Student: The target is an antibiotic biosynthesis monooxygenase from Pseudomonadota: MAMHVEVFRHRVDPDFQGEFDELYARMVTVVKGLKGYMSHKVFTAEDGEKVLIGYFEDFEAIEEWDVHPEHKYAKDRGKNGVFLEYDVVVAEVVEHHAMNFTGA

The starting design is a 67-residue minibinder: NDDDDEDEDNFVEHAVGFKKNHPRAGEEETLRKIPEFMRRQGYADVPDAEVDALARRVYRRAMEALA

In silico complex, binder last:
Amino acid sequence: MAMHVEVFRHRVDPDFQGEFDELYARMVTVVKGLKGYMSHKVFTAEDGEKVLIGYFEDFEAIEEWDVHPEHKYAKDRGKNGVFLEYDVVVAEVVEHHAMNFTGA
Amino acid sequence: NDDDDEDEDNFVEHAVGFKKNHPRAGEEETLRKIPEFMRRQGYADVPDAEVDALARRVYRRAMEALA
């Protein structure tokens, strides 16, 4: 089974920043408990846009993440308040090469 | 039509979330925010009077849910 990457670009509505912080912390706890979770990191672009890059051992891990009840709740809150905009890409990794990479 | 009912429920959820995030926000500020969300959710071409009327109903429902 091939490793998969999720690329989640988003902008948080400042009016909902507190809720986002709480949901994000909860979602980190949930996703780290999934068997196929590998790592993730959030980057901030110069214009304030965020991108979360997450690595999963296989597509099944992403499916377990996608259907998780707490994640479904967070996605609904994201759609109905927390995010001004977002884009999600899930892709299969064709090639992987790293040097001294910790994922931090 | 069924989509419109789901839309209104989502707008109520948004308003409830806004009030929870801003407990001190008054009616005026909250009623200003609801139309902003509605327009992002596909109501940009709906006449302002119609958007405002729906926003007031949404606000009433949100306040009832928070009571």

How does it sit?

Tutor: All structures and binding effects here are computed, not measured. On the binder's first helix, Asn10, Glu13 and His14 hydrogen-bond to target Asn80, while His14, Phe18 and Asn21 gather around target Phe16. His22, in the following loop, meets target Asp15. On the second helix, Lys33 and Arg40 pair with target Asp15 and Asp13, and Phe37 rests against target Asn80. Each variant is compared with the template, the best design so far.

Student: Take p.Asn10Gln, p.Glu13Tyr and p.Lys33Glu. Asn10 and Glu13 bond to target Asn80, and Glu13 and Lys33 form salt bridges with target Arg77 and Asp15. How does this variant bind?

Tutor: More weakly than the template, in the prediction, and with no reliable pose. Losing both charge pairs may contribute.

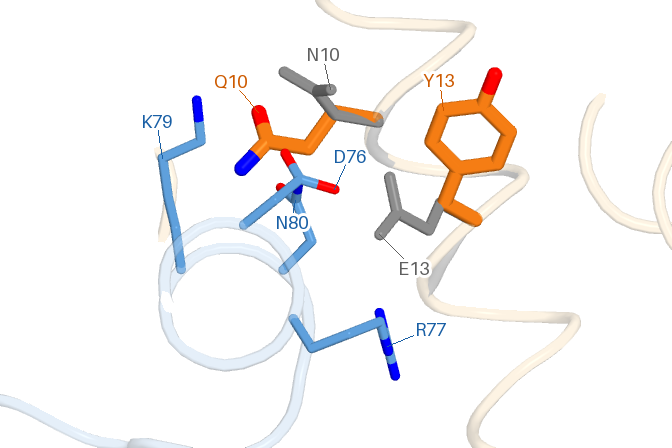
Mutations p.Glu13Tyr and p.Asn10Gln are overlaid on the template's pose, with old side chains gray, new ones orange, and target Asp76, Arg77, Lys79 and Asn80 blue. The close-ups each come from a single predicted structure, whose polar contacts are dashed; some don't hold up in repeat predictions, and the text doesn't count them.

Student: Glu13 reaches target Arg77 and Asn80, and Phe37 also touches that asparagine. Could p.Glu13Asp with p.Phe37Tyr boost affinity?

Tutor: No, predicted binding falls, and the placement is uncertain. Aspartate keeps the charge but may be too short for the same partners.

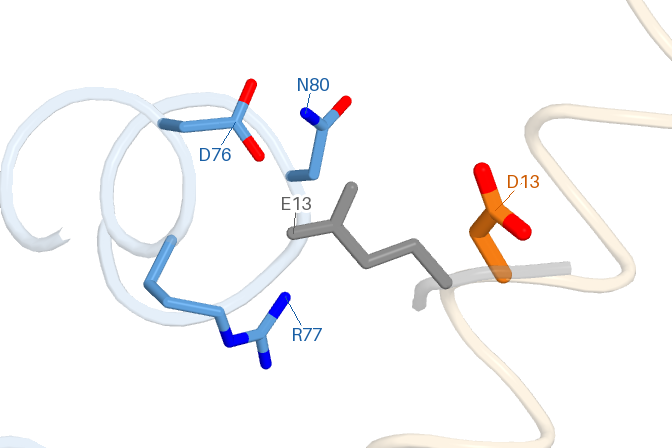
Mutation p.Glu13Asp is shown beside target Asp76, Arg77 and Asn80.

Student: His22 bonds to the backbone of target Asp15, and Arg40 pairs with target Asp13. Do p.His22Phe and p.Arg40Pro raise binding?

Tutor: They don't; they are predicted to lower it, leaving no clear docking. Phenylalanine's side chain cannot hydrogen-bond, and proline may distort the second helix.

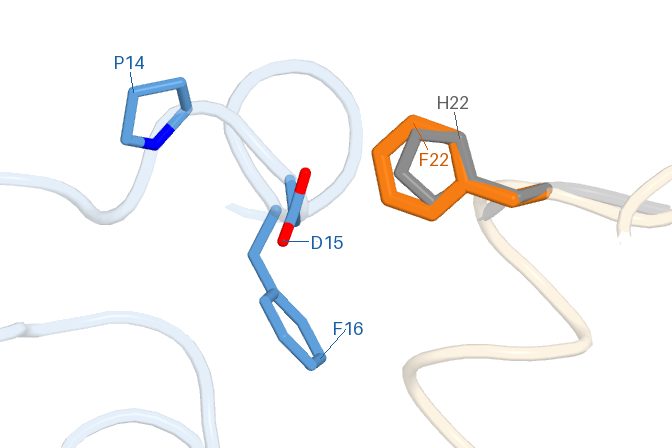
Mutation p.His22Phe is overlaid on the template's pose near target Pro14, Asp15 and Phe16.

Student: Asn10 contacts target Asn80, Phe18 covers target Asp15 and Phe16, and Lys33 pairs with that aspartate. Do p.Asn10Phe, p.Phe18Leu and p.Lys33Arg improve the fit?

Tutor: No, modelled binding worsens. Without a dependable structure, the loss of Asn10's amide or Phe18's ring is only a possible cause.

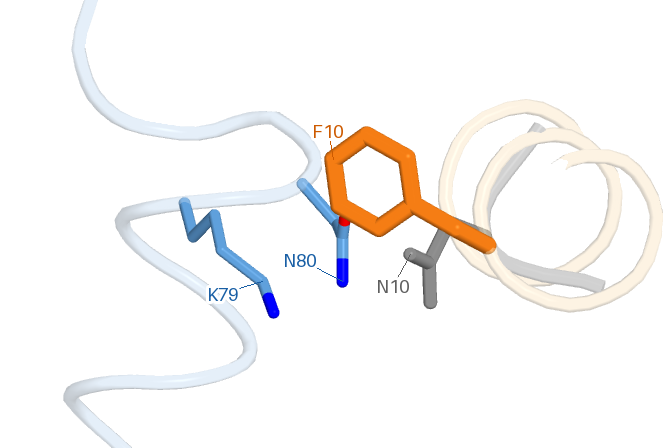
Mutation p.Asn10Phe is overlaid on the template's pose beside target Lys79 and Asn80.

Student: How about p.Phe18Leu, p.Asn21His and p.Phe37Leu? The two rings lie against target Asp15, Phe16 and Asn80, and Asn21 bonds to target Glu19.

Tutor: This variant is expected to bind more weakly, and its position is unresolved. Leucines may replace flat rings poorly, though the histidine could also be responsible.

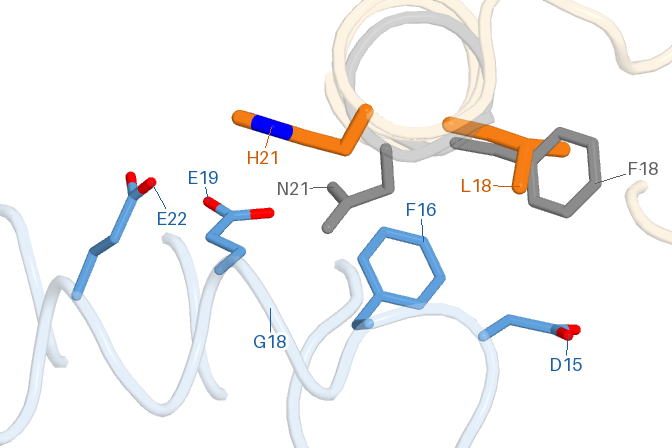
Mutations p.Asn21His and p.Phe18Leu are overlaid on the template's pose near target Asp15, Phe16 and Glu19.

Student: Lys33 pairs with target Asp15, while Gln41, on the second helix, grazes target Lys79. Could p.Lys33Arg and p.Gln41Trp strengthen binding?

Tutor: No, they are predicted to reduce it. No trustworthy arrangement emerges, but tryptophan may be too bulky here.

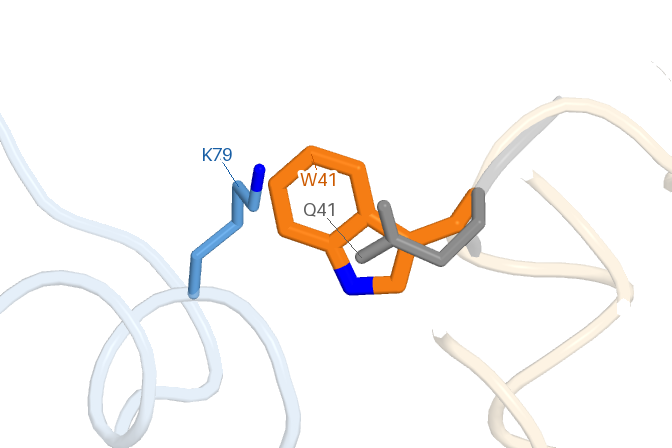
Mutation p.Gln41Trp is overlaid on the template's pose beside target Lys79.

Student: Glu13 pairs with target Arg77, first-helix Gly17 skims target Phe16 and Arg77, and Phe37 meets target Asn80. Do p.Glu13Met, p.Gly17Gln and p.Phe37Val raise binding?

Tutor: They don't; computed binding drops, with no settled pose. A charge and a ring disappear, and glutamine may crowd the space glycine leaves.

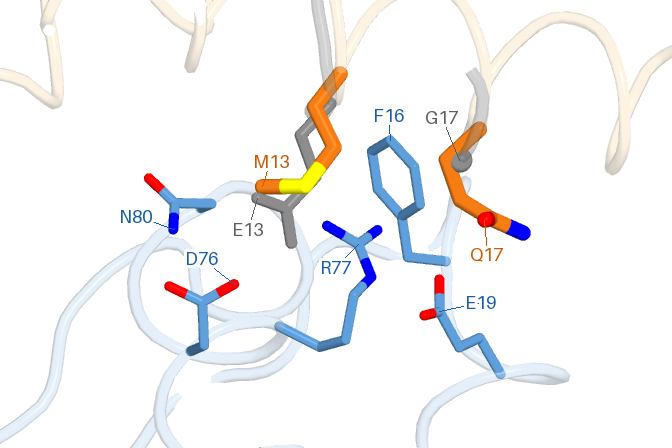
Mutations p.Glu13Met and p.Gly17Gln are shown with target Phe16, Arg77 and Asn80.

Student: Do p.Glu13Asp, p.His14Tyr and p.Phe18Asn improve complementarity? Between them, the original residues contact target Asp15, Phe16, Arg77 and Asn80.

Tutor: No, predicted binding worsens. The new contacts are uncertain, though packing around target Phe16 plausibly suffers.

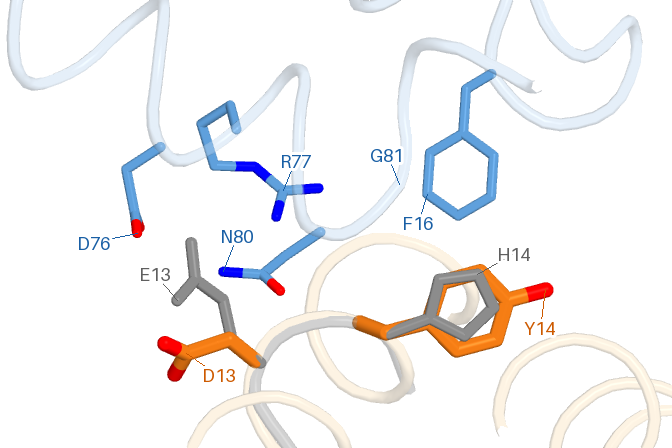
Mutations p.Glu13Asp and p.His14Tyr are overlaid on the template's pose near target Phe16, Arg77 and Asn80.

Student: Glu13 and His14 bond to target Asn80, and Asn21 to target Glu19. How does a variant with p.Glu13Thr, p.His14Phe and p.Asn21Ser compare?

Tutor: It is modelled as weaker than the template and cannot be placed reliably. Disturbing several polar contacts together may explain that.

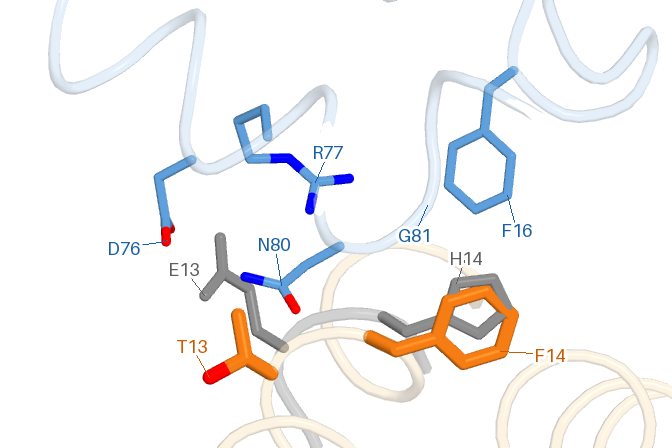
Mutations p.His14Phe and p.Glu13Thr are shown with target Phe16, Arg77 and Asn80.

Student: On the second helix, Thr30 has no steady target contact, and Gln41 only brushes target Lys79. Could p.Thr30Ser and p.Gln41Arg boost affinity?

Tutor: Yes, predicted binding rises, and both enter the template. Arg41 lies against target Lys79 and hydrogen-bonds to its backbone and to target Asn80, although His14 loses its bond to that asparagine's backbone. Arginine's reach and hydrogen-bond donors probably help, but the two mutations are not separated.

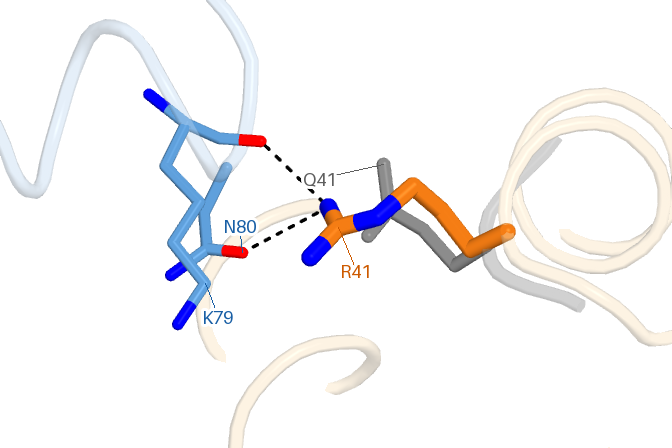
Mutation p.Gln41Arg is shown beside target Lys79 and Asn80.

Student: Phe37 rests on target Asn80. Does p.Phe37Tyr alone raise binding?

Tutor: It doesn't; it lowers predicted binding and leaves the docking doubtful. The only addition is a hydroxyl, which may lack room or a partner.

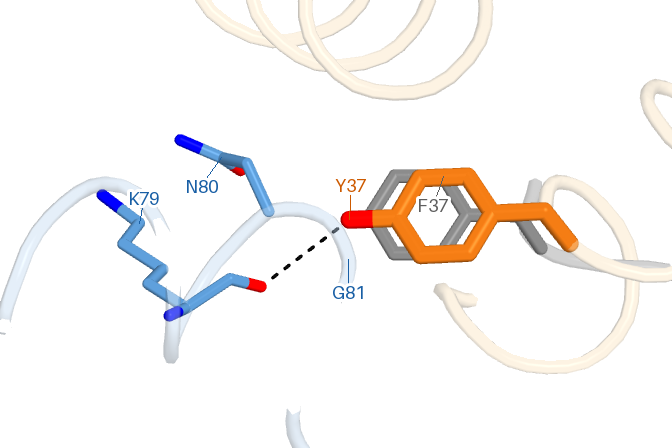
Mutation p.Phe37Tyr is shown with target Lys79, Asn80 and Gly81.

Student: Arg41 bonds to target Lys79 and Asn80. Does p.Arg41Tyr improve the fit?

Tutor: No, modelled binding worsens greatly, with no convincing pose. This supports a role for arginine, whose hydrogen bonds a rigid aromatic side chain probably cannot reproduce.

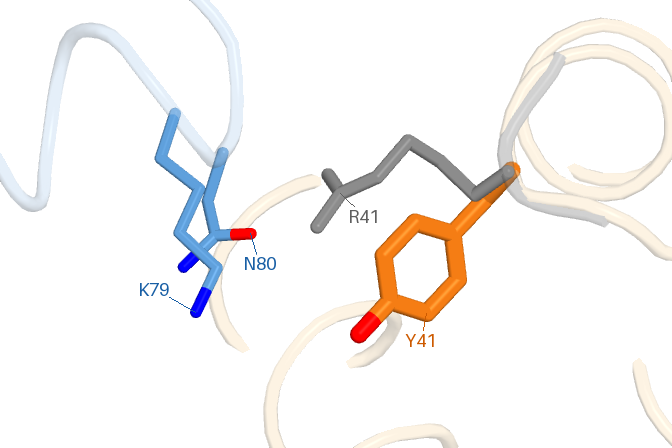
Mutation p.Arg41Tyr is overlaid on the template's pose beside target Lys79 and Asn80.

Student: His22 leans on target Asp15 and bonds to its backbone. How does the p.His22Asn variant bind?

Tutor: Far more tightly, by prediction, so it becomes the template. Asn22 keeps the backbone bond without the packing, and Asn21 regains a bond to the backbone of target Glu19, also seen in the starting design. A smaller polar residue may let the loop settle better.

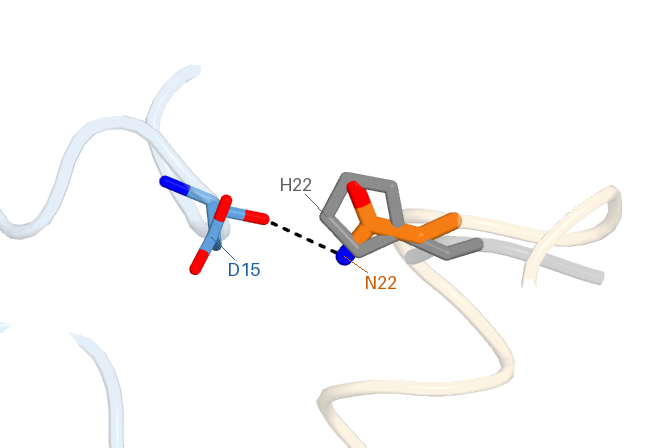
Mutation p.His22Asn is shown beside target Asp15.

Student: Glu13 engages target Arg77 and Asn80, and Phe18 covers target Asp15 and Phe16. Could p.Glu13Phe and p.Phe18Lys strengthen binding?

Tutor: No, expected binding falls sharply, and no clear placement results. Removing a salt bridge and aromatic packing together is a likely cause.

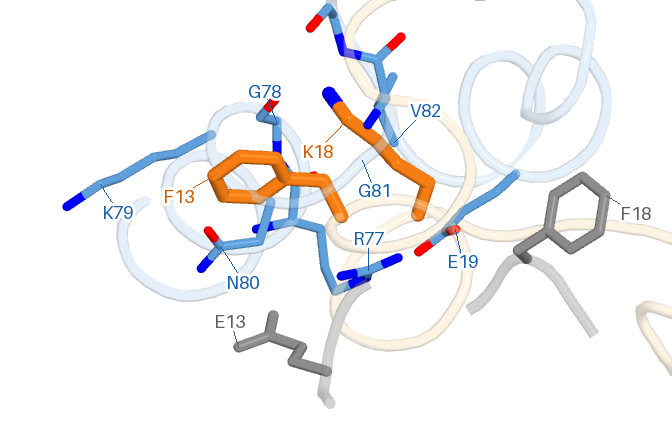
Mutations p.Glu13Phe and p.Phe18Lys are overlaid on the template's pose with target Glu19, Arg77 and Asn80.

Student: His14 touches target Phe16 and Asn80, while first-helix Asp9 and second-helix Glu29 have no lasting target contacts. Do p.Asp9Ala, p.His14Met and p.Glu29Arg raise binding?

Tutor: They do in the prediction, and all three join the template. Met14 packs against the same pair, Ala9 has no steady partner, and Arg29 forms a salt bridge with target Asp15. Lys33 gains packing on that aspartate and a bridge to target Asp13. A less negative binder may suit this acidic loop, but no single mutation can take the credit.

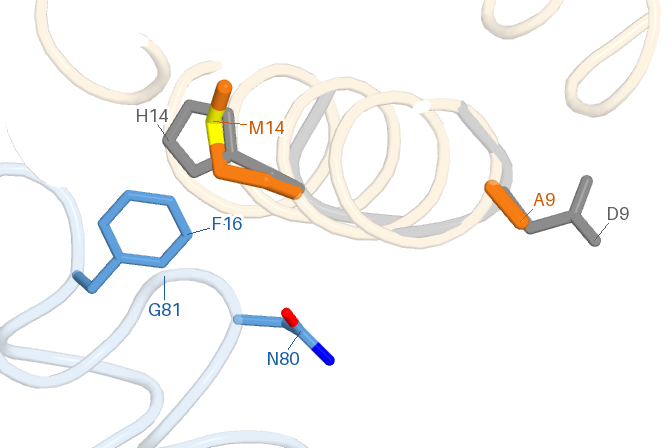
Mutations p.His14Met and p.Asp9Ala are shown with target Phe16, Asn80 and Gly81.

Student: Met14 contacts target Phe16 and Asn80, Gly17 skims target Phe16 and Arg77, and Asn22 bonds to target Asp15. Do p.Met14Tyr, p.Gly17Asn and p.Asn22Arg improve complementarity?

Tutor: No, computed binding is much worse, and the pose is uncertain. All three residues grow, so crowding is plausible.

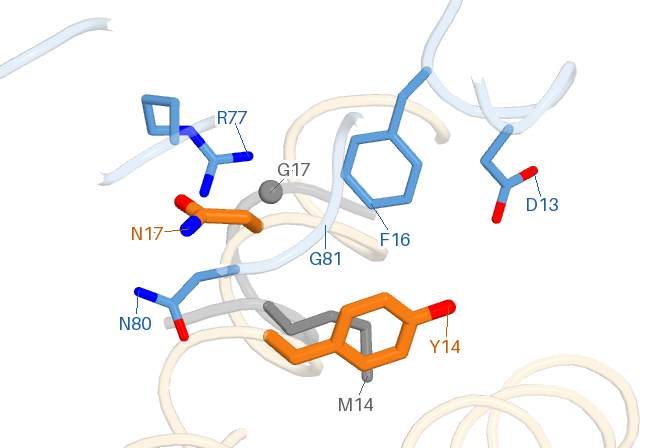
Mutations p.Met14Tyr and p.Gly17Asn are shown with target Phe16, Arg77 and Asn80.

Student: Arg40 now makes only glancing contact with target Asp13 and Leu84. How does the p.Arg40Trp variant compare?

Tutor: It is predicted to bind far more weakly, without a dependable pose. Added bulk or lost charge could be responsible.

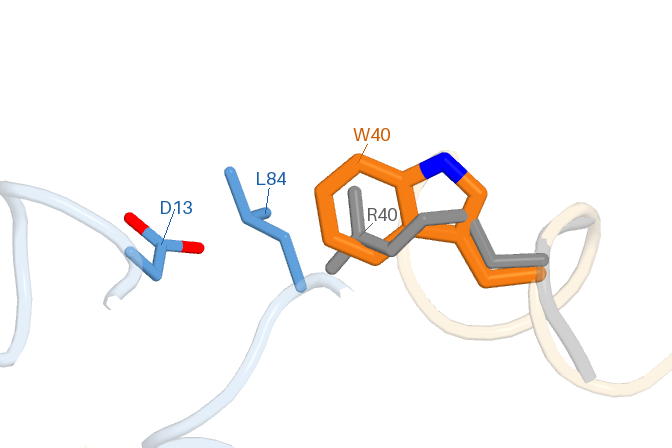
Mutation p.Arg40Trp is overlaid on the template's pose near target Asp13 and Leu84.

Student: Could p.Arg40Val, replacing that same lightly touching arginine, boost affinity?

Tutor: No, predicted binding again drops steeply, with the placement unresolved, so bulk alone is an unlikely cause. Arginine's sparse contacts don't explain either loss; its charge near target Asp13, or its support of the helix, may matter.

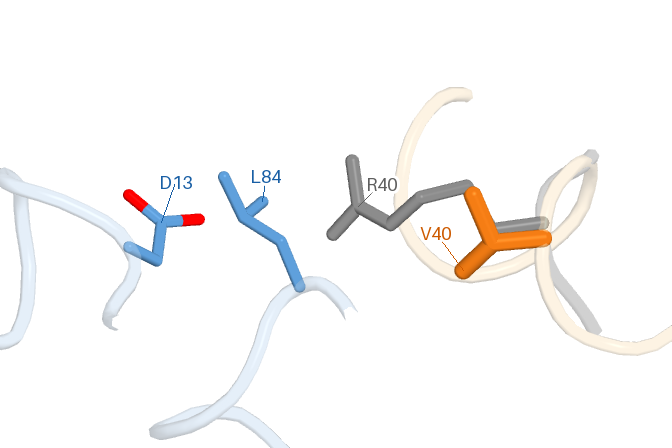
Mutation p.Arg40Val is overlaid on the template's pose near target Asp13 and Leu84.

Student: Which design is best overall?

Tutor: The one carrying p.Asp9Ala, p.His14Met, p.His22Asn, p.Glu29Arg, p.Thr30Ser and p.Gln41Arg. It has a confidently modelled interface and is predicted to bind far better than the start: NDDDDEDEANFVEMAVGFKKNNPRAGEERSLRKIPEFMRRRGYADVPDAEVDALARRVYRRAMEALA

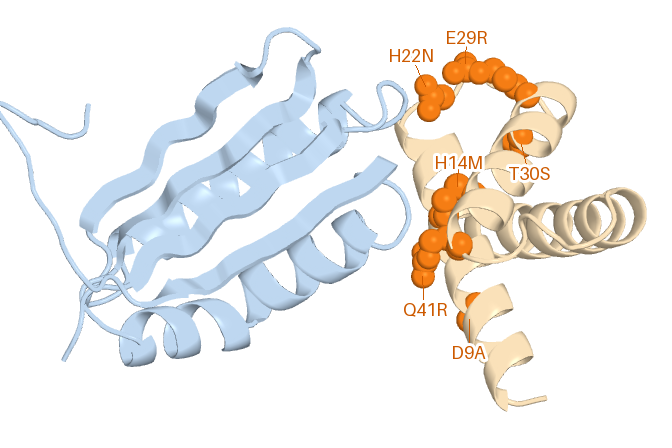
The final complex is shown with the target pale blue, the binder pale orange, and side chains that differ from the start as orange spheres.

Student: What does this target want from a binder?

Tutor: The predictions favor positive side chains facing target Asp13 and Asp15, supplied by Arg29 and Lys33, with Arg40 nearby. They favor hydrogen bonds to the target's backbone, from compact Asn21 and Asn22 to target Glu19 and Asp15, and from long Arg41 to target Lys79. Nonpolar Met14 and Phe18 cover target Phe16. Asn10, Glu13, Met14 and Phe37 surround target Asn80, and Glu13 pairs with target Arg77 despite lying near target Asp76.

Single mutations argue against tyrosine at binder positions 37 and 41, and tryptophan or valine at 40. The predictions also favor keeping Glu13, Gly17 and Phe18, though that evidence comes only from combined mutations.